Shaping a minibinder against MobC

The target is MobC, a subunit of the bacterial relaxasome, which prepares plasmid DNA for transfer between cells. The site is a helical stretch near the end of the chain, mixing nonpolar, polar and charged side chains.

Target sequence: MTELEQLQQKHREECTQKRARLKERKQRAHRLIERGAILESAINEICPADRFTNDDIQKIVYYAILSPSTVNYIAEMYLFFLKGRAH

Starting binder, with 63 residues in three helices: MSMEKYISFFKKAGDDKKKEIVKAFKKKAYELEEKLKSGDLDKEEKEFAKKFIKFLKEIIKAA

The predicted pose of the binder on its target:
């Protein structure tokens, strides 16, 4: 394999890696948008979510997680997930 | 794990809410400790349970 052929192959591999990283970034951004919509939809059932600042939303989330039922759900759900991964 | 925000928000809760949280977190920590003793958890589950107990105890300690 010539030096030119090695450089060409390395370039193709770098382009493939860049495309994969871009796809992962787009998938992550879409996931975050969906999760944000879930949060705002839940708040909107009580009051207009767009009246809250990001700091207000953070307070709501942290306080909700501190709830006894939420903490129990998180622990049980993640343990259940781990048991399912074992197979 | 940084607990600063959780502790900050916990301390802002009303006294009745703090008592409710502490009572429930003590109960949950006890349940997880019993699961660790029983040996019914695999390595990853034990690691998670230990970390989660630490989280619960940090909130209890902040009370």
């Amino acid at each position: 394999m010539t030096e030119l052929e090695q450089l060409q192959q390395k370039h193709r591999e770098e382009c493939t890696q860049k495309r994969a990283r871009l796809k992962e970034r787009k998938q992550r951004a879409h996931r975050l948008i969906e999760r944000g919509a879930i949060l705002e939809s839940a708040i909107n059932e009580i009051c207009p979510a767009d009246r809250f600042t990001n700091d207000d939303i953070q307070k709501i989330v942290y306080y909700a997680i501190l709830s006894p039922s939420t903490v129990n759900y998180i622990a049980e759900m993640y343990l259940f997930f781990l048991k399912g991964r074992a197979h | 794990m940084s607990m600063e925000k959780y502790i900050s928000f916990f301390k802002k809760a009303g006294d009745d809410k703090k008592k409710e949280i502490v009572k429930a977190f003590k109960k949950k920590a006890y349940e997880l400790e019993e699961k660790l003793k029983s040996g019914d958890l695999d390595k990853e589950e034990k690691e998670f349970a230990k970390k989660f107990i630490k989280f619960l105890k940090e909130i209890i300690k902040a009370a």

All structures and binding changes here are computed predictions, not laboratory observations. Each design edits the current lead, which at first is the starting binder.

Does the K5W+F52D design outperform the current lead? No, it is predicted to bind far worse. Before the edits, binder Lys5 rests against target Gln58 and Tyr62, and binder Phe52 covers target Val71 and Ala75. Afterward, the binder cannot be placed reliably. Burying a charged aspartate against nonpolar residues is a plausible cost, but either edit could be responsible.

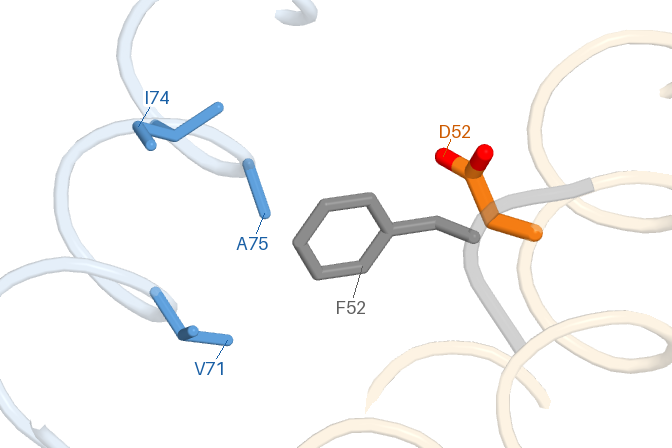
F52D laid onto the earlier design's pose, with the old side chain gray, the new one orange, and target Val71, Ile74 and Ala75 blue. Each close-up shows one of several predicted models, with close polar atoms joined by dashes; only those that persist from model to model count as bonds in the text.

Is binding lost with L56Y? Yes, predicted binding declines sharply. Leu56, in the binder's third helix, only grazes target Val71, and the tyrosine version has no dependable bound arrangement. The larger ring may crowd the interface or the binder's own core.

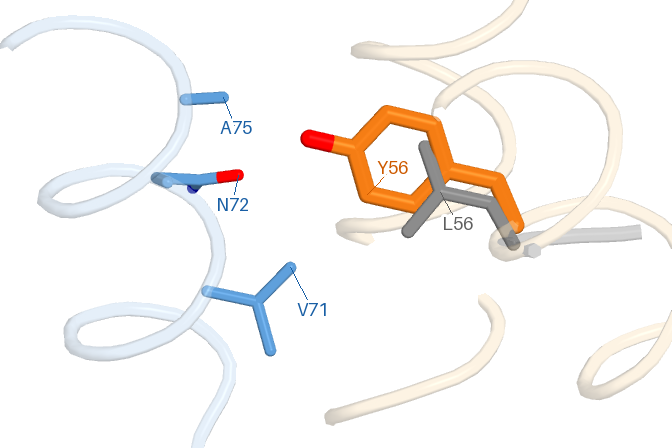
L56Y beside target Val71, Asn72 and Ala75.

What is the expected outcome of F9V? Probably improved binding, and this becomes the current lead. In the binder's first helix, Phe9 lies against target Lys59 and Tyr62. Valine keeps both and adds target Leu66, suggesting that a compact side chain lets the helix sit more snugly. The gain comes even though binder Lys12 now approaches the similarly charged target Lys59.

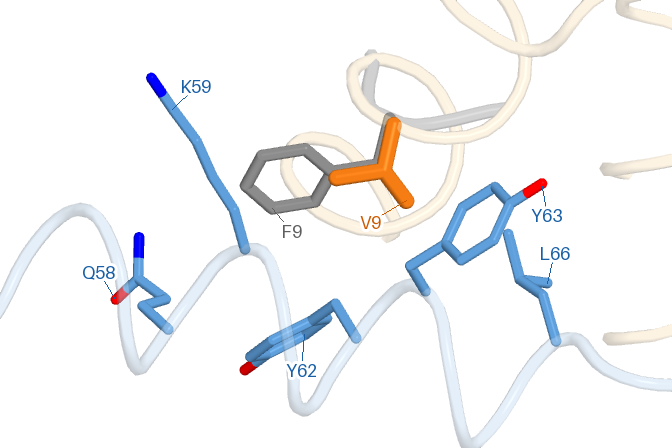
F9V among target Lys59, Tyr62, Tyr63 and Leu66.

Does K5E improve binding? No, it makes modelled binding much worse. In the current lead, binder Lys5 hydrogen-bonds to target Gln58. Glutamate still touches target Gln58 and Tyr62 but lacks that bond. Its loss, the reversed charge or both may explain the drop.

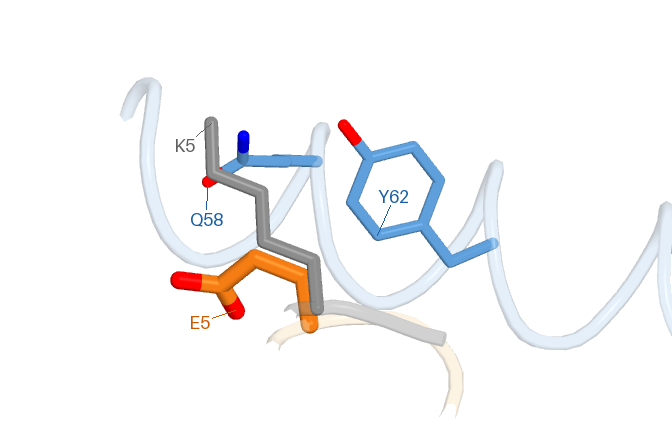
K5E next to target Gln58 and Tyr62.

What is the call on E45K+F48V: keep, cut or indifferent? Cut, as predicted binding worsens greatly. Binder Glu45 forms a salt bridge with target Lys83, while binder Phe48 spans target Ala75, Tyr78 and Leu79. The edited binder finds no convincing placement. Charge repulsion and reduced nonpolar coverage could each contribute.

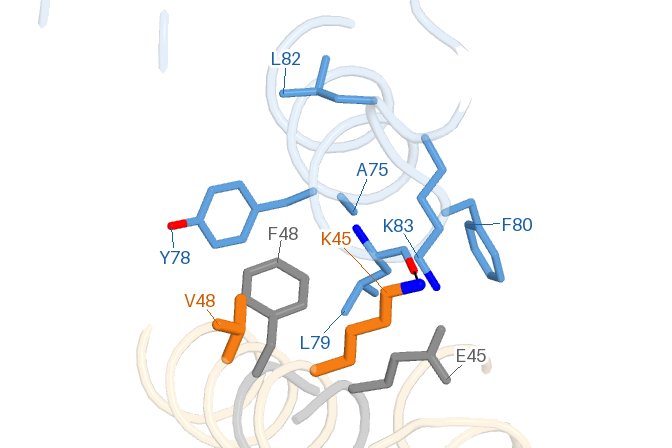
E45K+F48V facing target Ala75, Tyr78, Leu79, Leu82 and Lys83.

Does the K5H+I59M design outperform the current lead? No, it is computed to underperform by a wide margin. Binder His5 retains lysine's contacts, including the hydrogen bond to target Gln58, and binder Met59 meets target Leu66 as isoleucine does. Among other shifts, binder Val9 leaves target Lys59 and binder Phe10 reaches target Leu66. These contacts do not explain so large a decline.

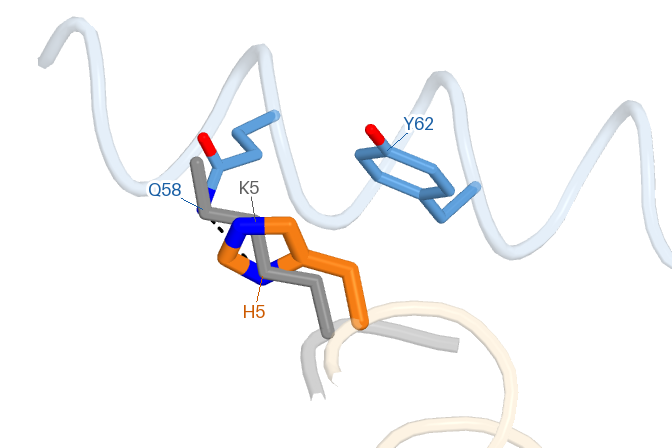
K5H alongside target Gln58 and Tyr62.

Is binding lost with I7V? No, it is predicted to be preserved, and the current lead stays. Neither side chain at binder position 7 holds a lasting contact with the target, which probably makes this small trim harmless.

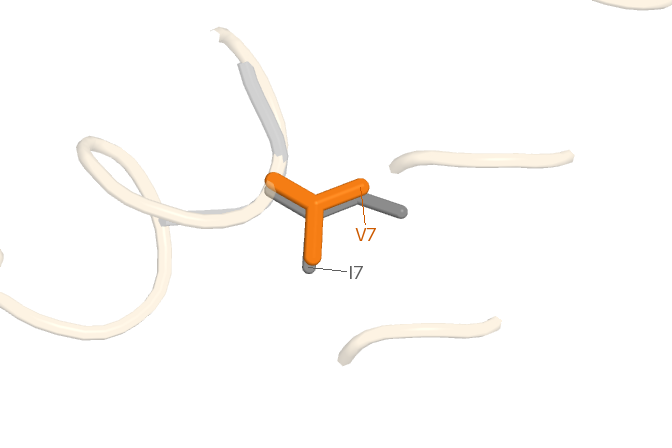
I7V, with no target residue near enough to draw.

What is the expected outcome of F25V? Probably much weaker binding. Phe25, in the binder's second helix, sits on target Leu66 and Val71, and valine seems too short to reach them. Binder Val9 also loses target Leu66, and binder Ile21 loses target Pro68, so the ring may help seat the surrounding interface.

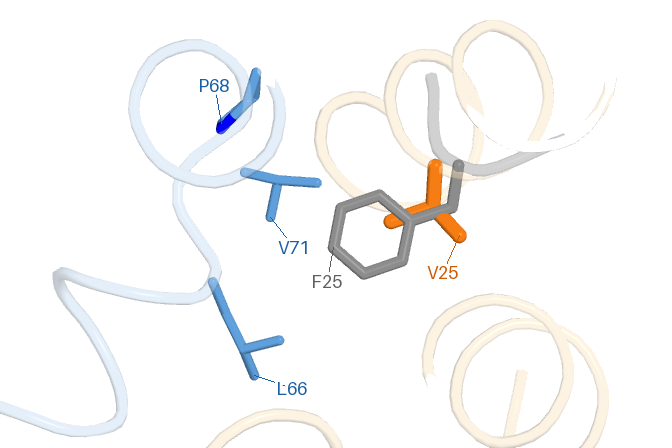
F25V opposite target Leu66, Pro68 and Val71.

Does F48W improve binding? No, it makes predicted binding worse. Tryptophan covers the same target Ala75, Tyr78 and Leu79 as phenylalanine, and binder Glu44 gains contact with target Leu82. The contacts show no clear cause, though the larger ring may fit less comfortably.

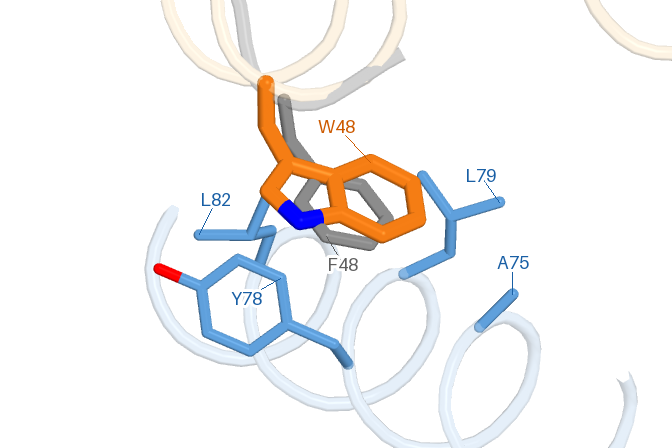
F48W with target Ala75, Tyr78, Leu79 and Leu82.

Keep, cut or indifferent on F48Y? Cut, because modelled binding falls steeply, with no trustworthy bound structure. Tyrosine adds only a hydroxyl to binder Phe48, so the likely difficulty is fitting a polar tip against the largely nonpolar patch of target Ala75, Tyr78 and Leu79.

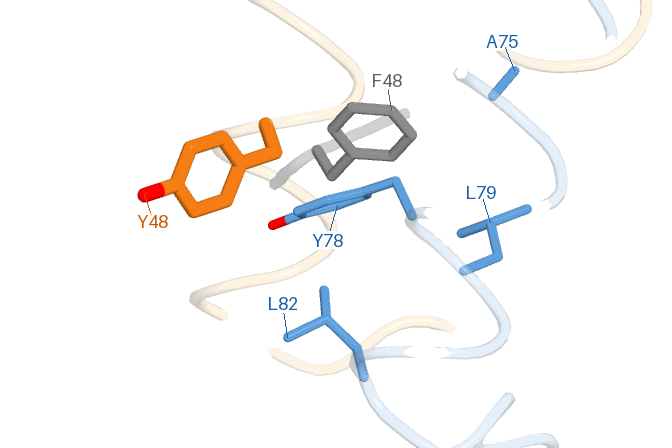
F48Y near target Ala75, Tyr78, Leu79 and Leu82.

Does the K28F+F52I design outperform the current lead? No, its predicted binding is far poorer, and its position on the target is uncertain. Binder Lys28 offers a hydrogen bond to target Asn72 and a salt bridge to target Glu76, neither of which phenylalanine can make. Isoleucine may also cover target Val71 and Ala75 less well than binder Phe52. The two effects cannot be separated.

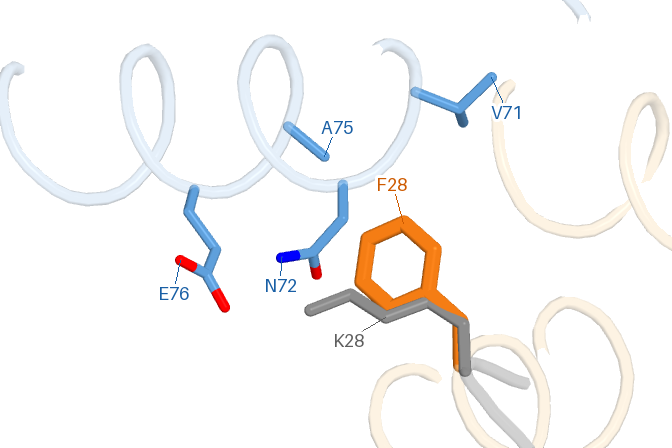
K28F beside target Val71, Asn72, Ala75 and Glu76.

Is binding lost with F25Y? No, predicted binding is gained, and the edit joins F9V in the current lead. Binder Tyr25 keeps the ring against target Leu66 and Val71, reaches target Pro68, and hydrogen-bonds to the backbone of Leu66. Binder Phe55 also picks up target Val71. This position appears to reward an aromatic ring's reach, which valine lacks, and here the added hydroxyl has a partner.

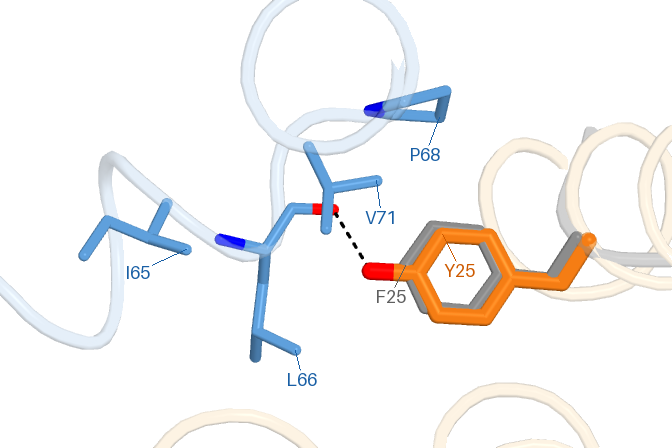
F25Y among target Ile65, Leu66, Pro68 and Val71.

What is the expected outcome of K17E? Probably unchanged binding, so the edit is not carried forward. Binder Lys17 only brushes target Tyr63, whereas glutamate lies against it and forms a hydrogen bond. That bond may simply replace bonds to water, bringing little net benefit.

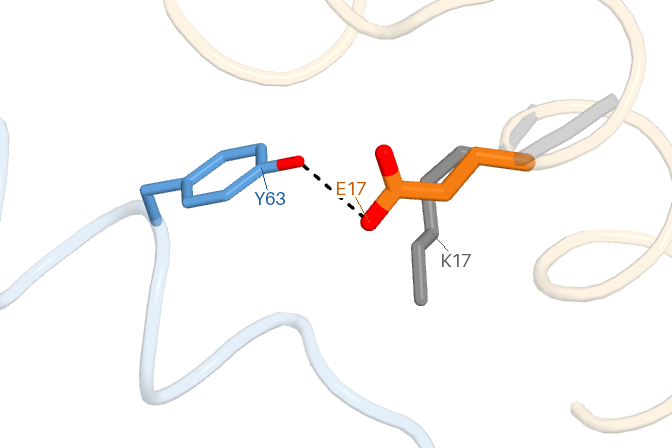
K17E next to target Tyr63.

Does F48V on its own improve binding? No, it makes computed binding far worse. Valine retains target Leu79 but gives up target Ala75 and Tyr78. Other contacts loosen too, including the packing of binder Tyr25 against target Leu66. Phenylalanine seems to match this patch, with valine too small, tryptophan perhaps too bulky and tyrosine too polar.

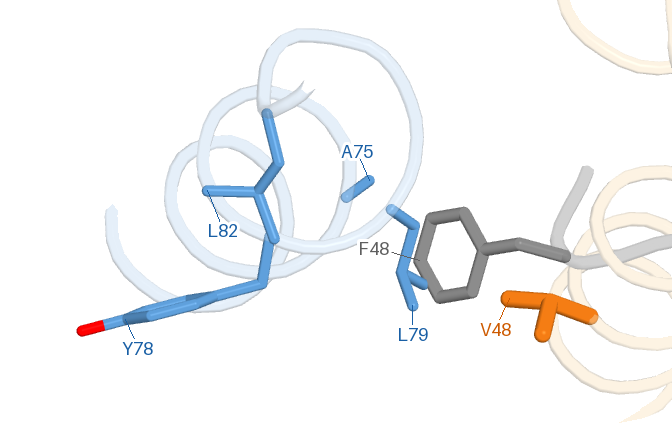
F48V facing target Ala75, Tyr78, Leu79 and Leu82.

What is the call on Y6M+I59Y: keep, cut or indifferent? Cut, as predicted binding drops heavily. Binder Met6 still meets target Tyr62, Ile65 and Leu66, and binder Tyr59 still meets Leu66. However, binder Lys5 separates from target Gln58, and binder Val9 from target Lys59. The new shapes may displace the first helix, though neither edit can be singled out.

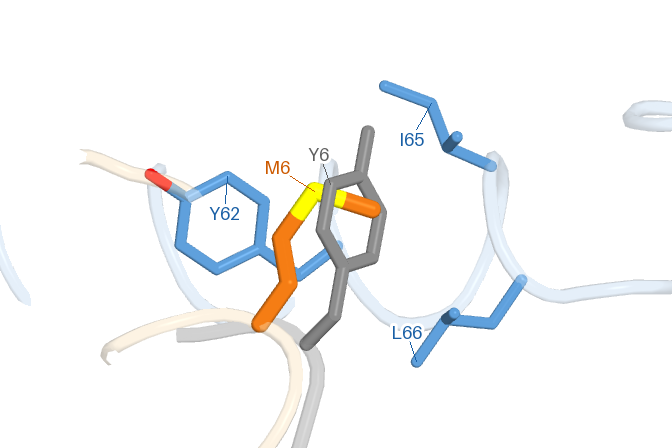
Y6M with target Tyr62, Ile65 and Leu66.

Does the E44R design outperform the current lead? No, they are predicted to perform alike, and the edit is left behind. Binder Glu44 forms a salt bridge with target Arg85, while arginine puts like charges close together. Flexible side chains and surrounding water may soften both attraction and repulsion at this end of the site.

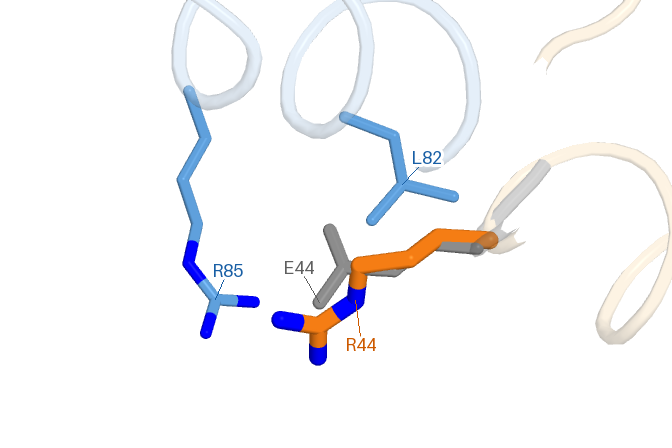
E44R near target Leu82 and Arg85.

Is binding lost with S2D+L32Y? No, predicted binding improves, and both edits enter the current lead. Binder position 2 has no persistent target contact before or after. Binder Leu32 has none either, but Tyr32 lightly touches target Ala75, Glu76 and Leu79. Meanwhile, binder Glu45 settles against target Lys83, and binder Lys28 loses its salt bridge to target Glu76. The tyrosine may extend the interface, but these mixed changes establish neither the cause nor which edit matters.

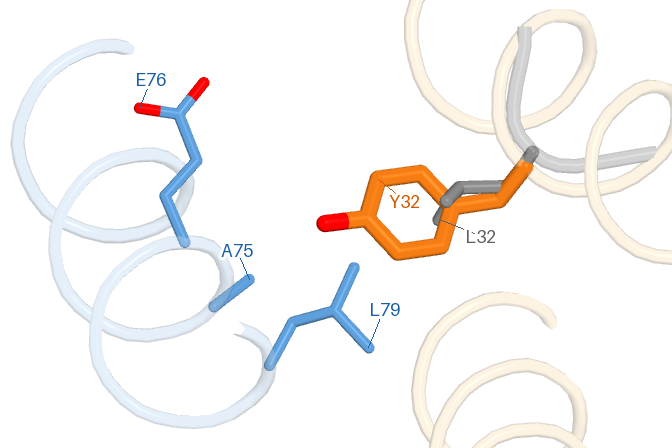
L32Y opposite target Ala75, Glu76 and Leu79.

The best design overall is S2D+F9V+F25Y+L32Y. It is predicted to bind far better than the starting binder, with a confidently modelled interface.

Final sequence: MDMEKYISVFKKAGDDKKKEIVKAYKKKAYEYEEKLKSGDLDKEEKEFAKKFIKFLKEIIKAA

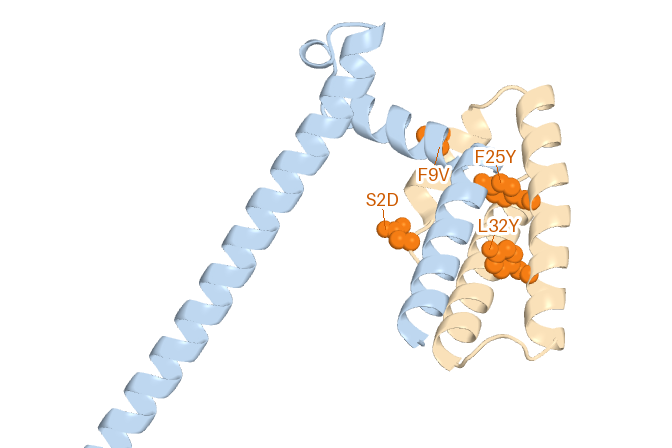
The whole final complex, with the target pale blue, the binder pale orange, and side chains that differ from the start as orange spheres.

The predictions favor a binder that covers the target's nonpolar run of Leu66, Pro68, Val71, Ala75, Tyr78 and Leu79 with closely fitted side chains. On the binder, that means compact valine at position 9, tyrosine at 25 to reach the target backbone, and phenylalanine at 48. They also favor lysine over glutamate at binder position 5, and Asp2 with Tyr32 as a pair. Binder Tyr6, Phe52 and Ile59 supply further packing, while Lys28 and Glu45 supply polar partners for target Asn72 and Lys83, although the case for keeping these comes from paired edits.

The changes to avoid in the binder are shrinking the rings at 25 or 48, adding bulk or a hydroxyl at 48, and placing tyrosine at 56. A small trim at 7 and charge reversals at 17 and 44 make little predicted difference, so a hydrogen bond or salt bridge seems to matter according to where it sits.